The binder covered a largely helical surface of a DinB-like domain-containing protein from unclassified Candidatus Eisenbacteria, along with the loops beside it.

The target sequence was: MTESERLAEELDKALNGGAWHGPSWREALEGVSRQAALGRPIPEAHSIAEIVLHATTWHDVVRRRLEGETPQVPDAEDWPPADLPEDDVWSAVLGRLFESGRALCETVRRFPAERLLEQRPRVDDTWFALISGELQHVLYHAGQIAVLKKSTGRV

The starting design, a 94-residue minibinder, was: SEELKKEKEELRKEIERLLKYLIRAREKIKDPSLIYEVIAMYAYAQGLYSIWKVLPEEPDLIKILKEVIDEAEENIRRFAKVLFSEEDRKKIFS

Predicted complex (target, then binder):
Amino acid sequence: MTESERLAEELDKALNGGAWHGPSWREALEGVSRQAALGRPIPEAHSIAEIVLHATTWHDVVRRRLEGETPQVPDAEDWPPADLPEDDVWSAVLGRLFESGRALCETVRRFPAERLLEQRPRVDDTWFALISGELQHVLYHAGQIAVLKKSTGRV
Amino acid sequence: SEELKKEKEELRKEIERLLKYLIRAREKIKDPSLIYEVIAMYAYAQGLYSIWKVLPEEPDLIKILKEVIDEAEENIRRFAKVLFSEEDRKKIFS
Repeated sequence: MTESERLAEELDKALNGGAWHGPSWREALEGVSRQAALGRPIPEAHSIAEIVLHATTWHDVVRRRLEGETPQVPDAEDWPPADLPEDDVWSAVLGRLFESGRALCETVRRFPAERLLEQRPRVDDTWFALISGELQHVLYHAGQIAVLKKSTGRV
Repeated sequence: SEELKKEKEELRKEIERLLKYLIRAREKIKDPSLIYEVIAMYAYAQGLYSIWKVLPEEPDLIKILKEVIDEAEENIRRFAKVLFSEEDRKKIFS
């Protein structure tokens, strides 16, 4: 098992389950209604819906960087507004989250392990730091969703 | 309310479980596969903390959560010394 395959396995567990630390994204989002996802029970924090859209953006950005692109992320795309007028729109947003996560895991798994500690072009950063940073980013937001989910079930 | 009290107790139990694991992981510092589990706990705990620090004041819960974060960070440093050269550590943990 290469180090890239190990990183991909950890990312997959964080999203889909089998992680030791706590709930995966799939488990944390289980049973979250559209209304709960749009709620802002903590004014200083983003809603669950905003976090889901934000994470989907970064799944794609990191995947594209690993594939050799240099995507730019304007502020409006970093934190897209959550516009969920119908339940099937929420279902589609969740579908895109997990599909983008699957695609990212596949790209990480195939990334040449011997290149992980190489510096990325025009950035003072390694490919390992990019991938491990994305893993930490996913887990960070899993923690936020876990708390927000407990907060949105009230009144 | 009793529902909020129950949710806080469940979260406290989860955090205490993470702390116990991190203490045991320190004893198994030579197993390189543990670093990703510790990184996962570190990042997840930071996510919890980012929300709890702006919620109703729970100083005991916040303190325990910060202990989890500190313990995870120390374990990461120890595992990194086993796994990476000093030069590579500077690139990874800058």

All structures and binding changes were computed, not measured. Each variant was built on the baseline, the best design up to that point, and compared with it.

The first variant combined E10K and E14I in the binder's first helix. Glu10 had no steady target contact, and Glu14 only grazed target Gly22 and Pro23. The pair, it would seem, left predicted affinity lower, and the baseline stood. Ile14 settled against Pro23 as binder Tyr44 lost it, so one contact may simply have displaced another.

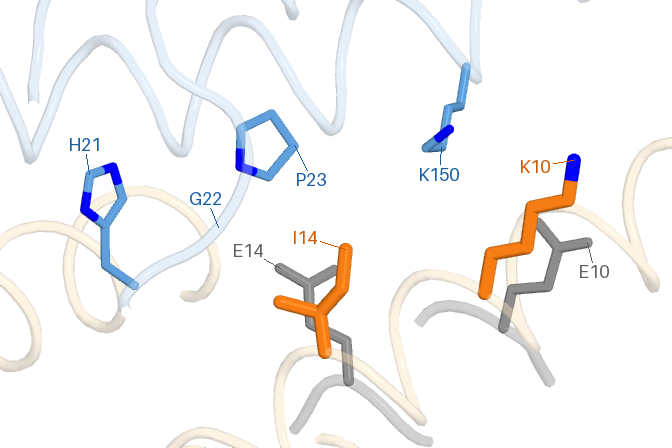
E10K and E14I are shown near target His21, Gly22, Pro23 and Lys150, with old side chains gray, new ones orange and target residues blue. In every panel, a dashed line is a polar contact in that particular model; only those that persist from model to model count as bonds in the text.

E37P replaced a second-helix glutamate that had no steady target contact. In predicted binding, the variant was greatly improved, and it became the baseline. Pro37 lay against target Glu10, as did binder Ala40, and binder Ser33 reached target Arg6. Removing a negative charge beside Glu10 probably relieved repulsion.

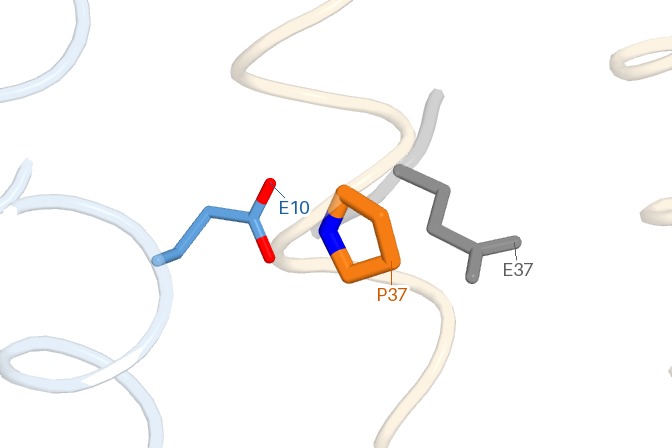
E37P is shown beside target Glu10.

E10Q and L48Q altered binder Glu10, which brushed target Lys150, and Leu48, which rested on target Gly143. Set against the baseline, this variant was predicted to be a much weaker binder. Gln48 touched Gly143 and Val147, a nonpolar patch where burying an amide may be costly, although neither substitution was tested alone.

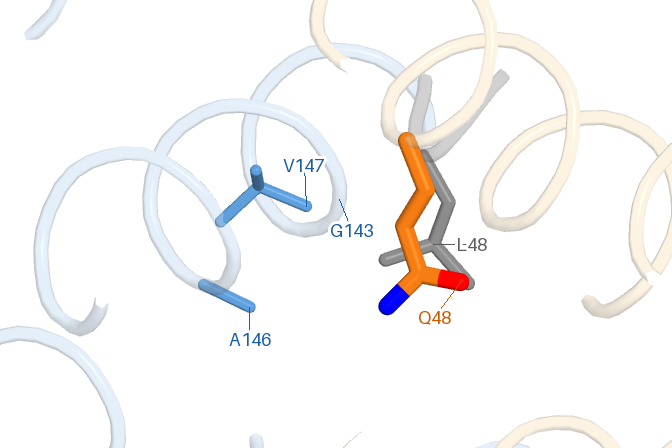
L48Q is shown with target Gly143, Ala146 and Val147.

A43L and L48V changed the second helix where Ala43 met target Gln136 and Leu139, and Leu48 met Gly143. They appeared to leave computed affinity far lower. Both positions kept their partners and Val48 added target Val147, but binder Pro37 and Ile39 lost contacts. A branched valine or a larger residue 43 may have altered the seating of the helix.

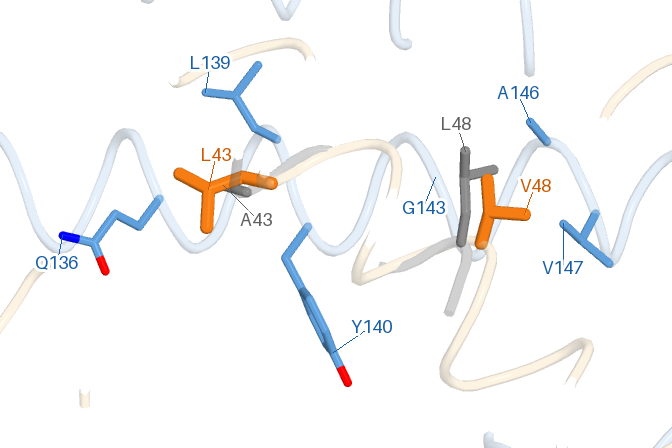
A43L and L48V are shown with target Gln136, Leu139, Gly143 and Val147.

Y21D and Q46S replaced binder Tyr21, which lay on target Trp20, and Gln46, which lay on target Tyr140. Modelled binding was severely impaired. Ser46 still reached Tyr140, whereas Asp21 had no lasting partner. Lost aromatic packing on Trp20 was a plausible cause, though not an isolated one.

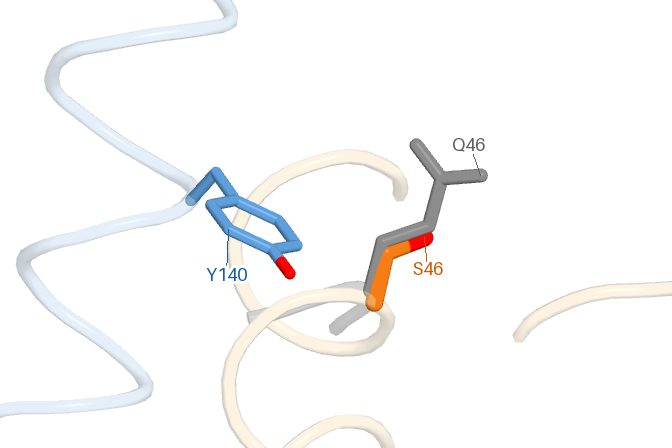
Q46S is shown beside target Tyr140.

V54A and F84A shortened binder Val54, which skimmed target Ile42 and Glu44, and the loop residue Phe84, which contacted target Leu117 and Phe128. Relative to the baseline, the variant was a weaker binder in the prediction. Ala54 kept its glancing contacts, but Ala84 no longer engaged the target, suggesting a cost from lost hydrophobic packing.

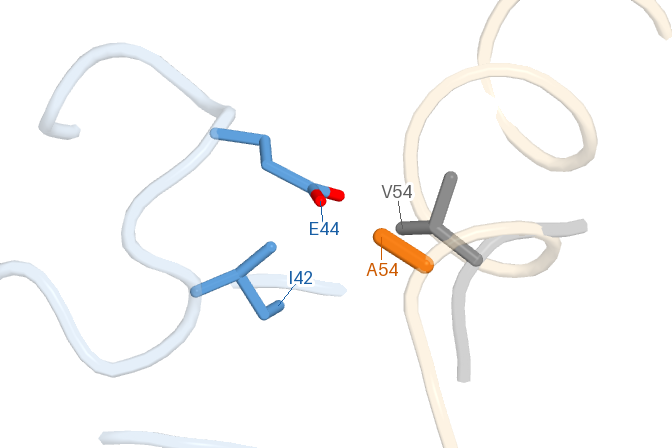
V54A is shown with target Ile42 and Glu44.

A43W and Q46N came next, at binder Ala43, against target Gln136 and Leu139, and Gln46, against target Tyr140. It would seem that they left predicted affinity higher, and both joined E37P in the baseline. Trp43 touched Gln136, Asn46 kept Tyr140, and the binder shifted, bringing its Leu11 and Glu14 onto target Lys150 and its Leu18 onto target Pro23. The broad indole may have buried more surface, but the credit belonged to the pair.

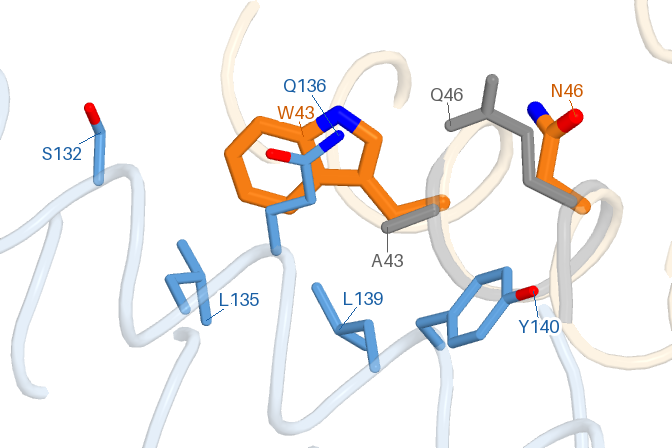
A43W and Q46N are shown with target Gln136, Leu139 and Tyr140.

S33K and A40V changed binder Ser33, now without a steady partner, and Ala40, which sat against target Glu10 and Leu139. In computed binding, the variant was heavily impaired. Lys33 made no stable contact, and Val40 exchanged Glu10 for target His21, from which binder Tyr21 and Leu22 withdrew. Either substitution could have been responsible.

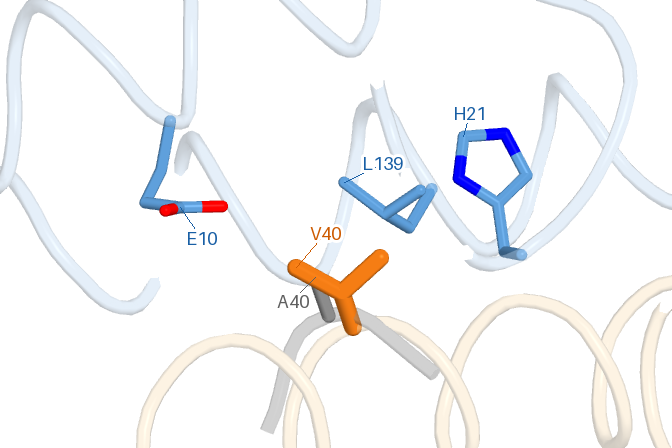
A40V is shown with target Glu10, His21 and Leu139.

A40V was then made alone, at the same alanine facing target Glu10 and Leu139. Compared with the baseline, it was expected to bind far more weakly. Val40 again met target His21 and Leu139, and the binder moved, its first helix losing contacts with target Pro23, Ala146 and Lys150. This particular baseline apparently could not accommodate the extra bulk without rearranging.

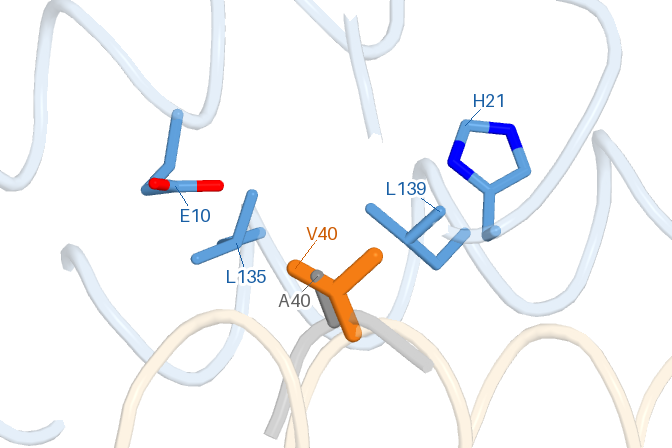
A40V is shown among target Glu10, His21, Leu135 and Leu139.

S33K was likewise made alone, replacing the second-helix serine that lacked a steady contact. It appeared to leave modelled affinity far lower, so each substitution of the earlier pair was harmful by itself. The binder shifted and lost the same first-helix contacts. Lys33 found no partner, and its contacts did not explain the result.

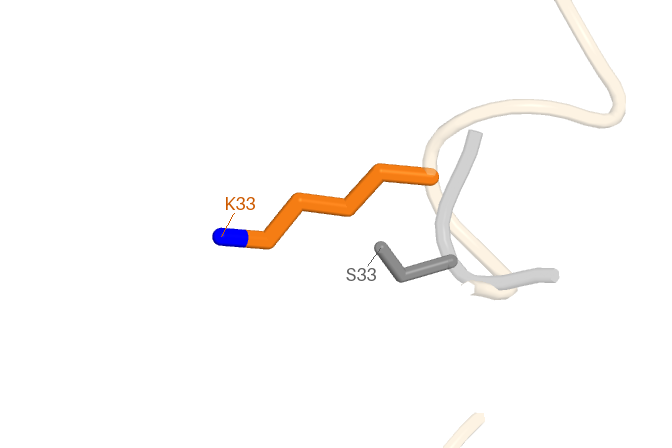
S33K is shown, with no target residue near enough to draw.

A25M, at a first-helix alanine touching target Trp20, was combined with S33K at the unengaged serine. Predicted binding was greatly impaired. Neither new side chain held the target, and new hydrogen bonds from binder Arg17 to the backbone of target Trp20 and His21 did not compensate. Since S33K alone was damaging, the effect of methionine remained uncertain.

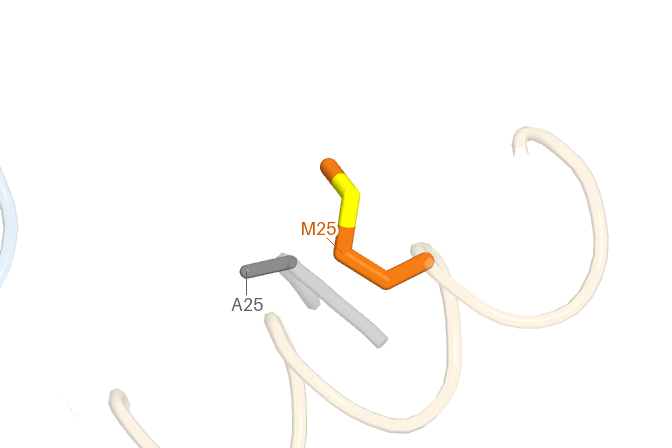
A25M is shown with the old binder laid onto the new pose and no target residue near enough to draw.

A40G and N46H replaced binder Ala40, against target Glu10 and Leu139, and Asn46, against target Tyr140. Set beside the baseline, the variant was computed to be a far weaker binder. His46 retained Tyr140, but Gly40 only brushed target His21 and Leu139. Glycine removes a packing methyl group and tends to destabilize helices, and either effect may have contributed.

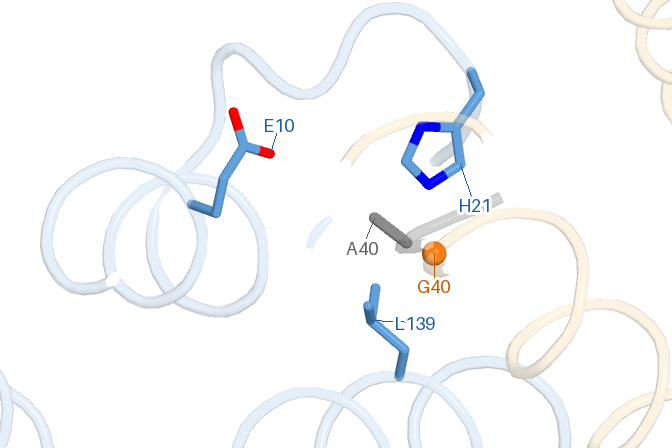
A40G is shown with target Glu10, His21 and Leu139.

S33K was paired with L83V in the third helix, neither original residue having a steady target contact. The combination seemed to leave predicted affinity much lower. Neither replacement engaged the target. The loss resembled that from S33K alone and so revealed little about position 83.

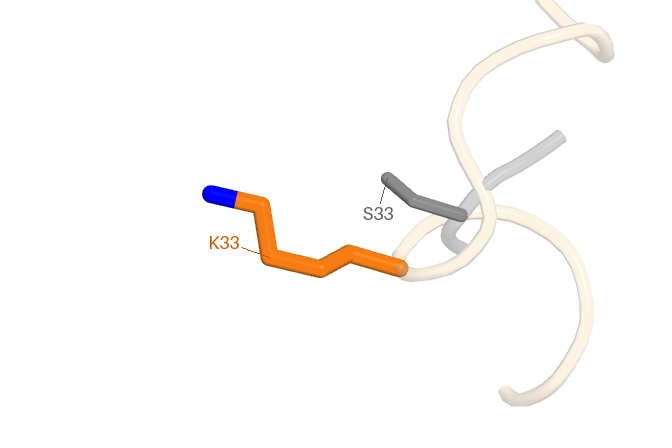
S33K is shown without target residues, none being close enough.

E7S shortened a first-helix glutamate that lay against target Arg154. In modelled binding, the variant was sharply impaired. Ser7 touched target Lys150 instead, while binder Glu14 lost that lysine and Leu18 changed partners. An acidic side chain may have suited this positively charged end of the site better.

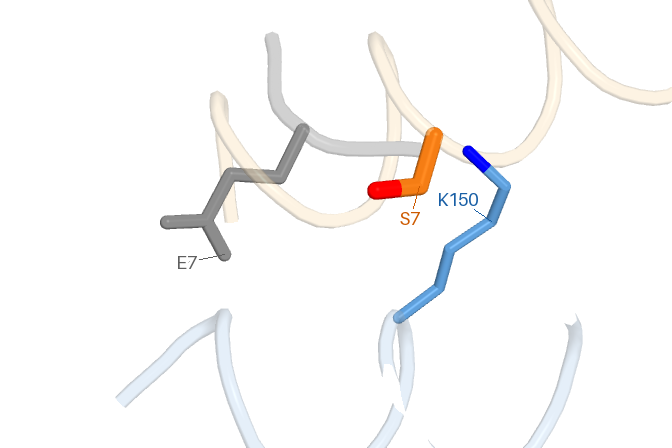
E7S is shown near target Lys150, with the old binder laid onto the new pose.

Y36E and P37I changed neighbours in the second helix. Tyr36 hydrogen-bonded to target Glu3 and also contacted Arg6, Leu7 and Phe128, while Pro37 by now only grazed target Glu10. Against the baseline, the variant was predicted to be a stronger binder, and both substitutions were carried forward. Glu36 kept only Leu7, but the binder shifted, and its Ile37 and Met41 met target Trp20. Hydrophobic cover for that tryptophan may have outweighed the lost tyrosine contacts, although the substitutions were not separated.

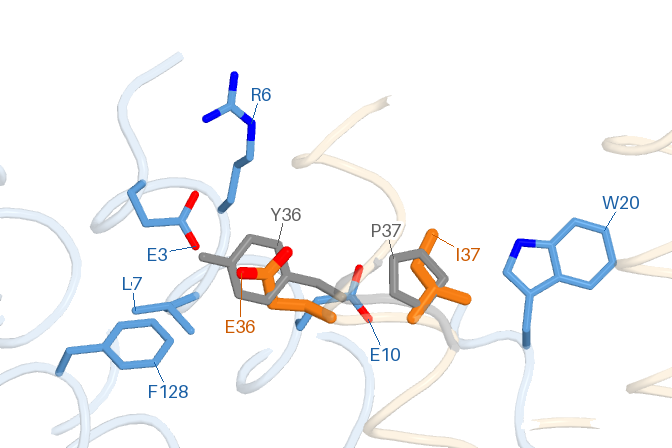
Y36E and P37I are shown with target Glu3, Arg6, Leu7, Glu10, Trp20 and Phe128.

I64S replaced a third-helix isoleucine lying against target Lys150 and Ser151. It would seem to have left computed affinity about where it was, and the baseline was retained. Ser64 kept Lys150 and hydrogen-bonded to target Arg154, while binder Glu58 lost its salt bridge to that arginine. The gains and losses probably cancelled.

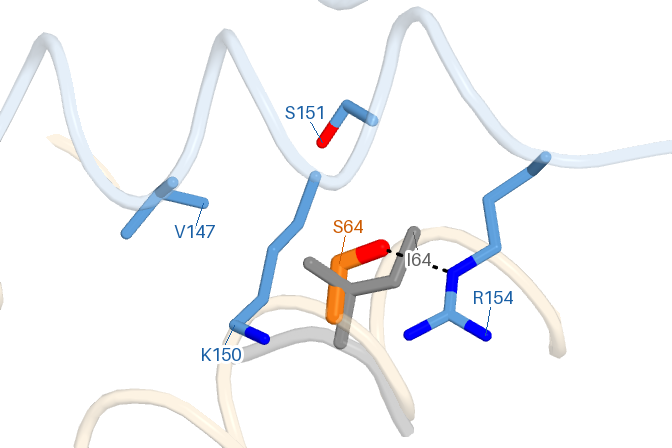
I64S is shown with target Val147, Lys150, Ser151 and Arg154.

A40V and V68A altered binder Ala40, now touching target Leu139, and third-helix Val68, touching target Ala146, Val147 and Lys150. Predicted binding was essentially unchanged, and neither substitution was kept. Val40 added target His21 and Leu135, whereas Ala68 retained only Lys150. The shifted binder may have had room for valine, or the two effects may have offset each other.

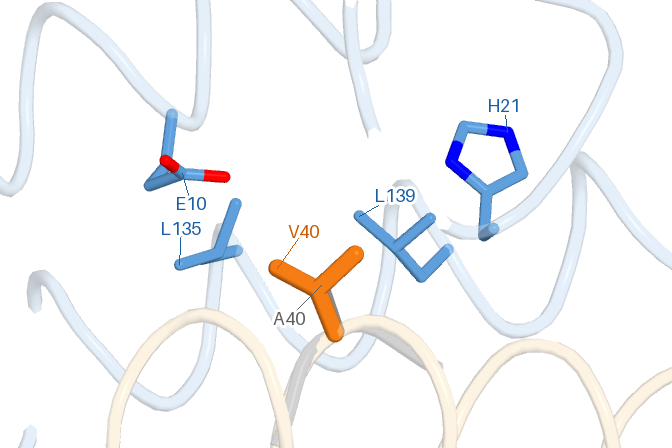
A40V is shown with target Glu10, His21, Leu135 and Leu139.

The best design overall differed from the start by Y36E, E37I (by way of proline), A43W and Q46N, and was predicted to bind far more strongly.

Its sequence was: SEELKKEKEELRKEIERLLKYLIRAREKIKDPSLIEIVIAMYWYANGLYSIWKVLPEEPDLIKILKEVIDEAEENIRRFAKVLFSEEDRKKIFS

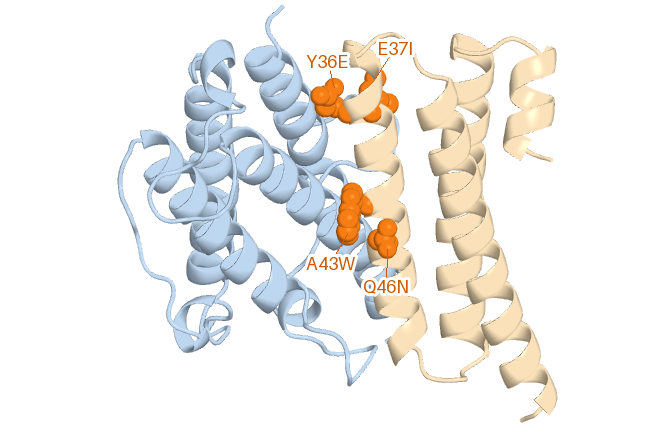
The whole final complex is shown with the target pale blue, the binder pale orange and the side chains that differ from the start as orange spheres.

The predictions favored a largely nonpolar second helix laid along the target from Gln136 to Val147. In the best design, aromatic side chains covered much of this surface, binder Trp43 on target Gln136 and Tyr140, and binder Tyr44 on target His21, Ala142, Gly143 and Ala146. The binder's aliphatic Ala40, Leu48 and Ile51 met target Leu139, Gly143 and Val147 respectively, and its Ser50 supplied a hydrogen bond to target Gln144. The clearest single gain came from replacing the glutamate at binder position 37, where both uncharged residues tried appeared in improved designs.

On one flank, the modelled interface surrounded target Trp20 with binder Ile37, Met41, Arg78 and Phe79. On the other, acidic residues answered the target's positive charges, binder Glu58 and Asp60 pairing with Arg154, and Glu67 and Glu71 with Lys150. Most of these contacts were not tested by substitution, though nearby binder position 64 accepted either isoleucine or serine.

The predictions disfavored lysine at binder position 33 and serine at 7 in the baseline where they were tried. On the weaker evidence of paired substitutions, they also disfavored glutamine or valine at 48, glycine at 40, and loss of the aromatic rings at 21 and 84. Alanine was the safest choice at 40, since valine was very costly in one baseline and tolerated only in a later one, alongside V68A.